Researcher: The target is a DUF111 family protein from Actinomycetota: MVVIDVAPYDEAPMSERTTRTQIEANVDDLDPRIWPRVIEQLLAVGADDAWITPIVMKKGRPAFTLGVLCGDGVIDDVRRVIFTETSSIGLRETIVTKHALPRSFTSVDVEGHPIAIKRANFDGTEVNRSVEWDDVVRVADALGMSANDVLVAALQAGREQQA

The starting minibinder is: SREREEEARRLIEELKRLVRELEEAMEAAGDDDKARHEVRKQAREGIKAVYEVLDIAGKNAELRKQLTELYVALRQIDN

Modeller: All structures and effects on binding here are computational predictions, not measurements.

Researcher: Does predicted binding rise after K16R+R75K?

Modeller: Yes, it rises, and this design becomes the template. Binder position 16, in helix 1, makes no lasting target contact as either residue. In helix 3, Lys75 keeps arginine's packing against target Phe105 and Ala116 and its salt bridge to Asp135. It also pairs with target Glu132 and avoids the like charge of Arg138. That plausibly helps, though neither substitution is tested alone.

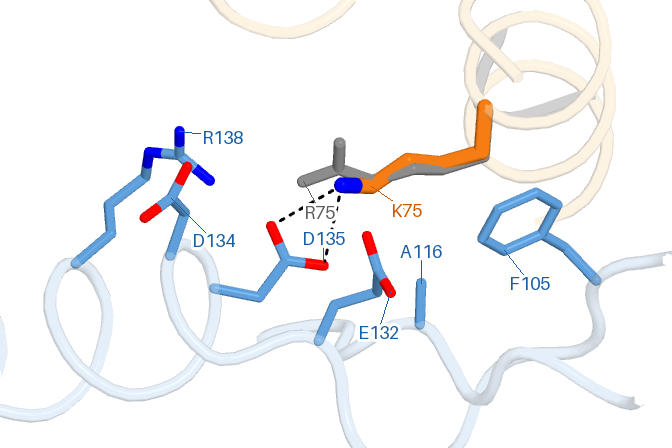
R75K near target Phe105, Glu132, Asp135 and Arg138, with the old side chain gray, the new orange and target residues blue. These views use one predicted model apiece and draw its polar contacts as dashes; the description keeps to bonds found in a majority of the models.

Researcher: Can D33Q+K34R+N79V out-bind the template in the predictions?

Modeller: No, it falls far short. In binder helix 2, Asp33 pairs with target Arg20 and hydrogen-bonds to the backbone of Asp72 and Gly73. Neutral glutamine loses these links, a likely cost. Arg34 preserves the salt bridge to target Asp77, while Val79, at the binder's tail, keeps its packing but cannot hydrogen-bond through its side chain to target Arg103.

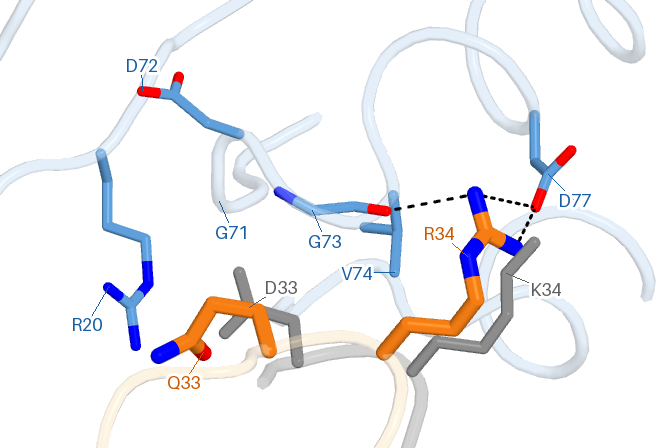
D33Q+K34R beside target Arg20, Asp72, Gly73 and Asp77.

Researcher: How would you classify the predicted effect of N79Y on binding?

Modeller: Decreased. The binder's terminal tyrosine retains the hydrogen bond to target Arg103 and the packing on Arg103 and Phe105, and reaches Lys118 too. These contacts do not explain the drop.

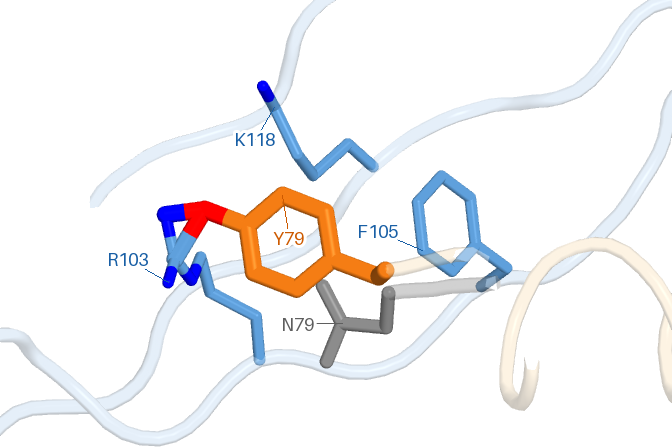
N79Y with target Arg103, Phe105 and Lys118.

Researcher: For predicted binding, is T68S+Y71L+V72F an upgrade or a downgrade?

Modeller: A large downgrade. All three lie in binder helix 3. Tyr71 covers target Ser107, Pro114, Ile115 and Ala116, whereas leucine finds no stable contact. Phe72 spreads beyond target Phe105 to Thr106, Ser107 and Ala116, and position 68 remains marginal. Losing the ring at 71 is a likely cause.

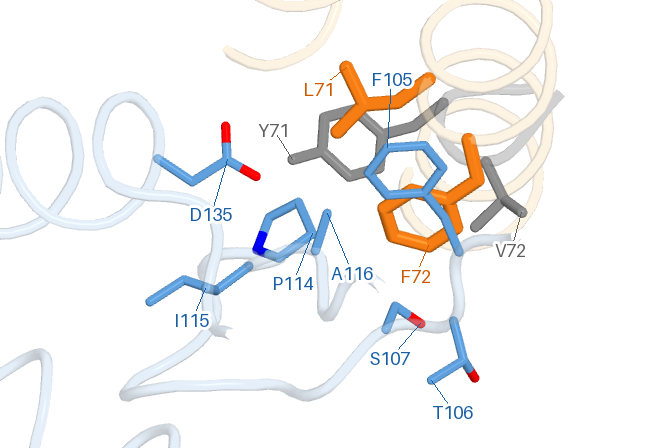
Y71L+V72F near target Phe105, Ser107, Pro114 and Ala116.

Researcher: Where does H37K+K75E+N79D stand against the template in predicted binding?

Modeller: Behind it. Binder Glu75 puts negative charge beside target Glu132 and Asp135, replacing attraction with probable repulsion. In helix 2, Lys37 shifts its backbone hydrogen bond from target Ala44 to Leu43, and binder Asp33 loses its backbone bonds. Binder Asp79 gains salt bridges to target Arg103 and Lys118, without rescuing the design.

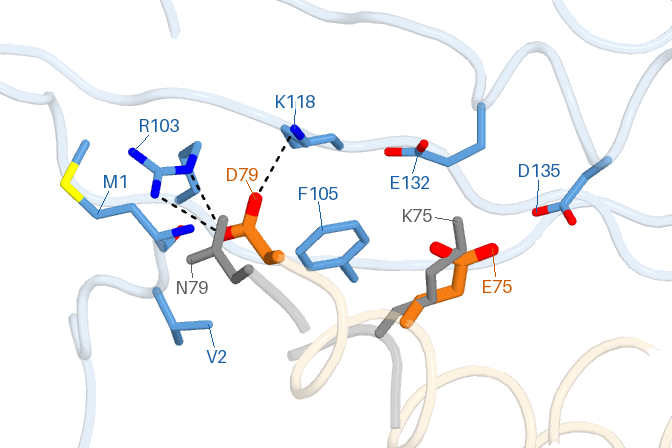
K75E+N79D with target Arg103, Lys118, Glu132 and Asp135.

Researcher: Is binding expected to rise after Y51D+L54W+R64N?

Modeller: No, it falls. In binder helix 2, Asp51 pairs with target Arg138 but gives up tyrosine's packing and backbone hydrogen bond at Pro114. Trp54 rests on that proline just as leucine does. In helix 3, the shorter Asn64 no longer reaches target Gly112. The binder's hold on this stretch appears to loosen.

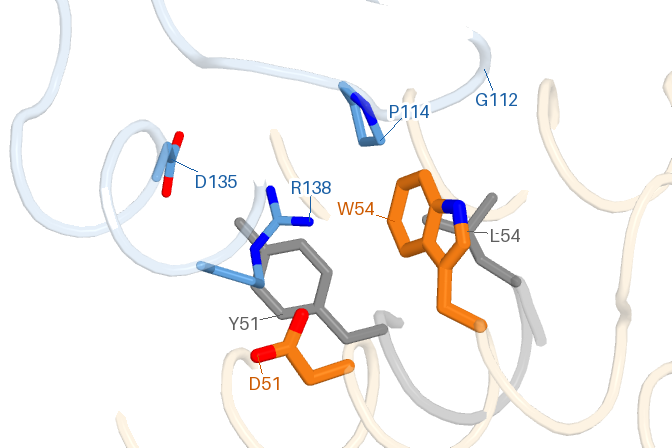
Y51D+L54W near target Gly112, Pro114 and Arg138.

Researcher: Can Y71F beat the template's predicted binding?

Modeller: Yes, by a wide margin, and it becomes the template. Without the hydroxyl, binder residue 71 loses its hydrogen bonds to target Asp135 and the Ala116 backbone. The ring keeps its packing and adds Asp135, while binder Tyr51 gains contact with target His113 and Val139. Perhaps those bonds do not repay the cost of stripping water from the hydroxyl.

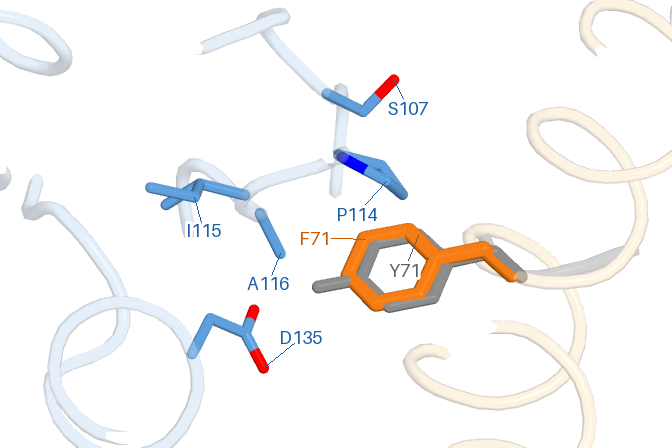
Y71F against target Ser107, Pro114, Ile115, Ala116 and Asp135.

Researcher: Is modelled binding increased, decreased or unchanged by K48D+T68I+N79S?

Modeller: Increased, so all three enter the template. In binder helix 2, Asp48 forms a salt bridge with target Arg138, where lysine has no regular partner. Binder Ile68 sets a hydrophobic side chain against target Pro114, which threonine only grazes. The smaller Ser79 still lies against target Arg103 and Phe105, without the hydrogen bond. Their separate contributions are unresolved.

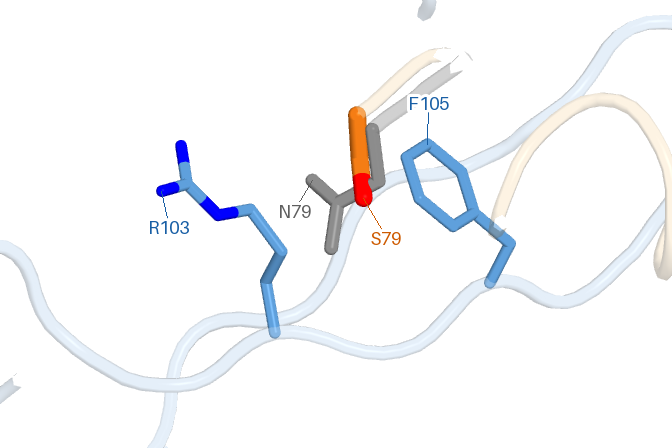
N79S beside target Arg103 and Phe105.

Researcher: Is F71I a predicted upgrade or downgrade?

Modeller: A downgrade. Isoleucine merely brushes target Pro114, abandoning the rest of the ring's footprint. Binder Tyr51 rearranges, and binder Asp48 loses its salt bridge. Together with the leucine design, this suggests the site needs a broad aromatic face as well as hydrophobicity.

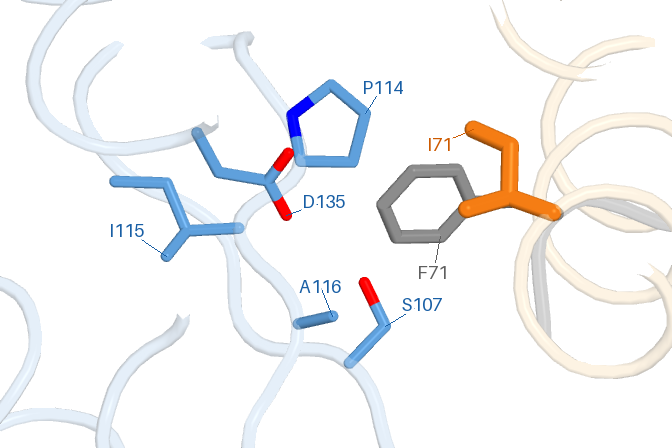
F71I near target Ser107, Pro114, Ile115 and Ala116.

Researcher: Where do the predictions place D33E+R64T+Q76Y relative to the template?

Modeller: Behind it. Binder Glu33 still pairs with target Arg20, but the longer side chain loses the backbone bonds and approaches the target's own Asp48, a like charge. Binder Thr64 trades its bond to target Gly112 for contact with Ile4. In helix 3, Tyr76 packs against target Tyr9 and Phe105 but drops glutamine's bond to the Arg103 backbone. Each sacrifices backbone hydrogen bonding, so any could contribute.

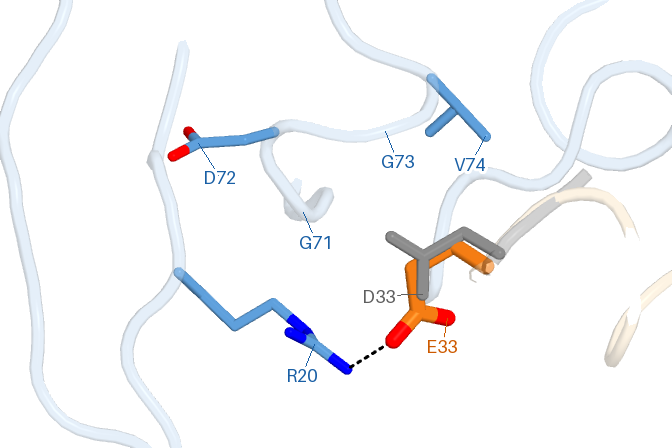
D33E with target Arg20, Gly71, Asp72 and Gly73.

Researcher: Does computed binding rise after D48A?

Modeller: No, it stays about flat, and the template keeps Asp48. Alanine removes the salt bridge and scarcely reaches target Arg138. That pairing therefore seems dispensable, and the earlier gain may come from Ile68, Ser79 or removing the binder's Lys48.

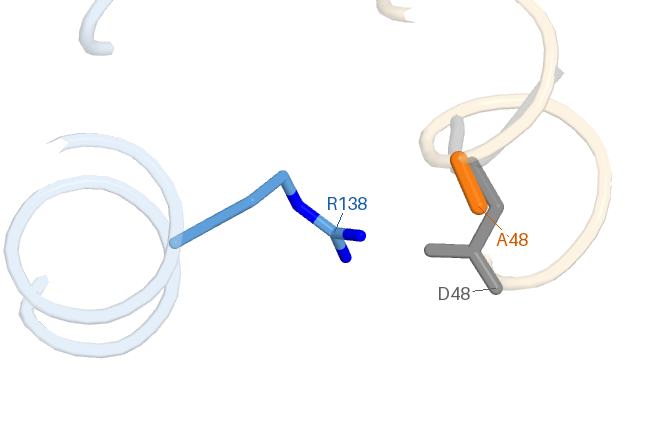
D48A beside target Arg138.

Researcher: Is H37Y+S79Q expected to out-bind the template?

Modeller: No, it falls short. Binder Tyr37 keeps histidine's hydrogen bond to the target Ala44 backbone, but its packing moves from Val45 to Ala44. The longer Gln79 loses target Arg103, and binder Gln76 slips off target Phe105. Bulkier residues may fit less neatly at either site.

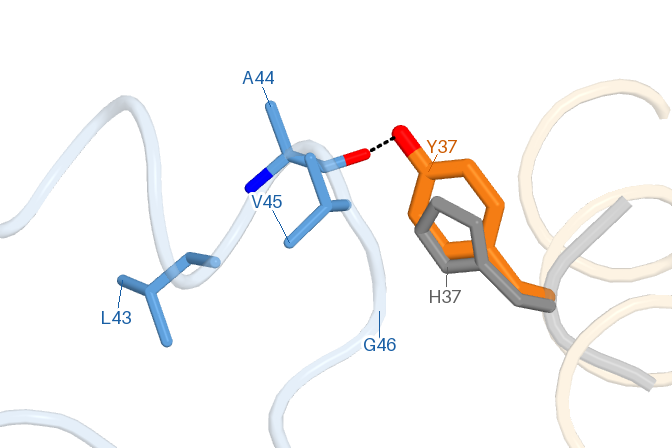
H37Y near target Ala44, Val45 and Gly46.

Researcher: How would you classify K75Y+Q76N for predicted binding?

Modeller: Decreased. Binder Tyr75 packs widely and hydrogen-bonds to target Asp135, but a neutral ring cannot keep the salt bridges to Glu132 and Asp135. The shorter Asn76 moves its backbone bond from target Arg103 to Phe105. As with Glu75, the lost positive charge is a plausible cause.

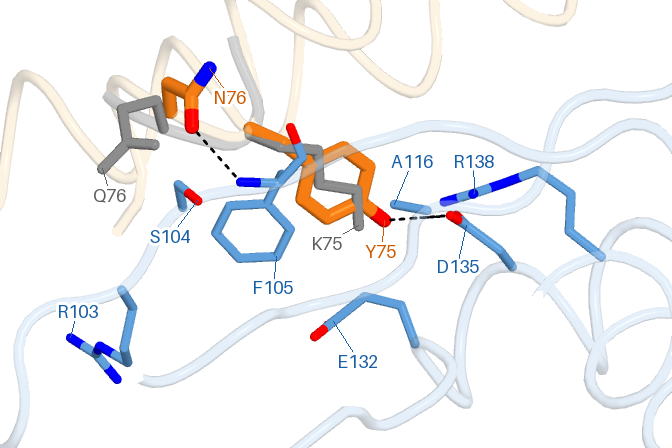
K75Y+Q76N with target Arg103, Phe105, Glu132 and Asp135.

Researcher: Is K34R+D48Q+I68W an upgrade or a downgrade in the predictions?

Modeller: A downgrade. Binder Arg34 still pairs with target Asp77, and binder Gln48 hydrogen-bonds to target Arg138 in place of the salt bridge. Trp68 extends beyond target Pro114 to Asp109, Gly112 and His113, and hydrogen-bonds to Ser107. Its bulk may be awkward, but the contacts show no clear cause.

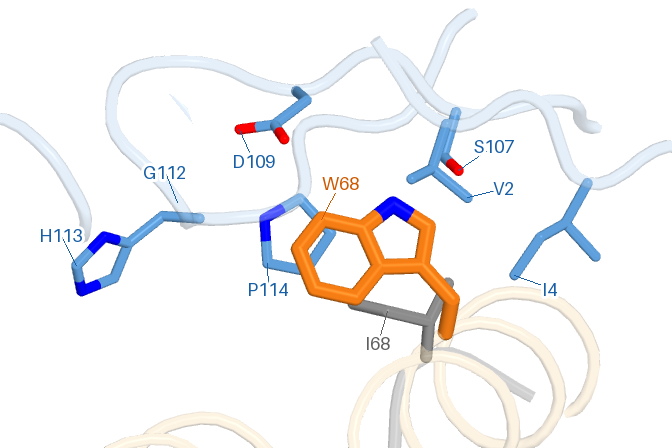
I68W near target Ser107, Asp109, His113 and Pro114.

Researcher: Where does F71Y stand against the template in modelled binding?

Modeller: Far behind. Restoring the binder's hydroxyl brings back the hydrogen bonds to target Ala116 and Asp135, while direct packing on Asp135 disappears. This mirrors Y71F and supports the inference that the site prefers a nonpolar ring.

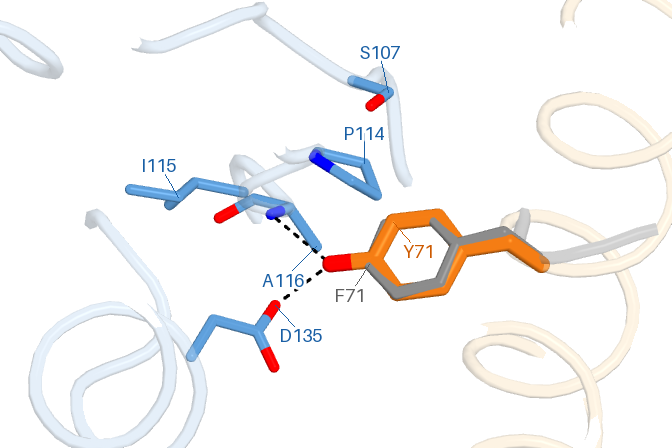
F71Y against target Pro114, Ala116 and Asp135.

Researcher: Which design is best overall?

Modeller: The one carrying K16R+K48D+T68I+Y71F+R75K+N79S, with a confidently modelled interface and far better predicted binding than the start: SREREEEARRLIEELRRLVRELEEAMEAAGDDDKARHEVRKQAREGIDAVYEVLDIAGKNAELRKQLIELFVALKQIDS

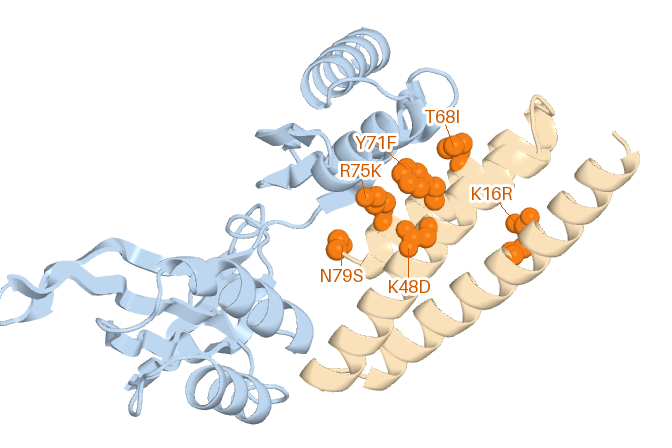
The final complex, with the target pale blue, the binder pale orange and side chains changed from the start as orange spheres.

Researcher: What does this target want from a binder?

Modeller: The predictions most clearly favor phenylalanine at binder position 71, against target Ser107 and Pro114 through Ala116, over tyrosine or a branched aliphatic residue. At the binder's tail they favor a compact residue such as serine.

Evidence from combined substitutions is less certain. It favors Lys75 facing target Glu132 and Asp135, and the short, acidic Asp33 beside target Arg20. It also supports Tyr51, Leu54 and Ile68 around target Pro114, with His37, Arg64 and Gln76 bonding to target backbone. Binder Lys34 and Val72 keep their contacts with target Asp77 and Phe105, while position 48 tolerates aspartate or alanine.

The predictions argue against negative charge at binder position 75, against lengthening Asp33, and against adding bulk or hydrogen bonds simply to make more contacts.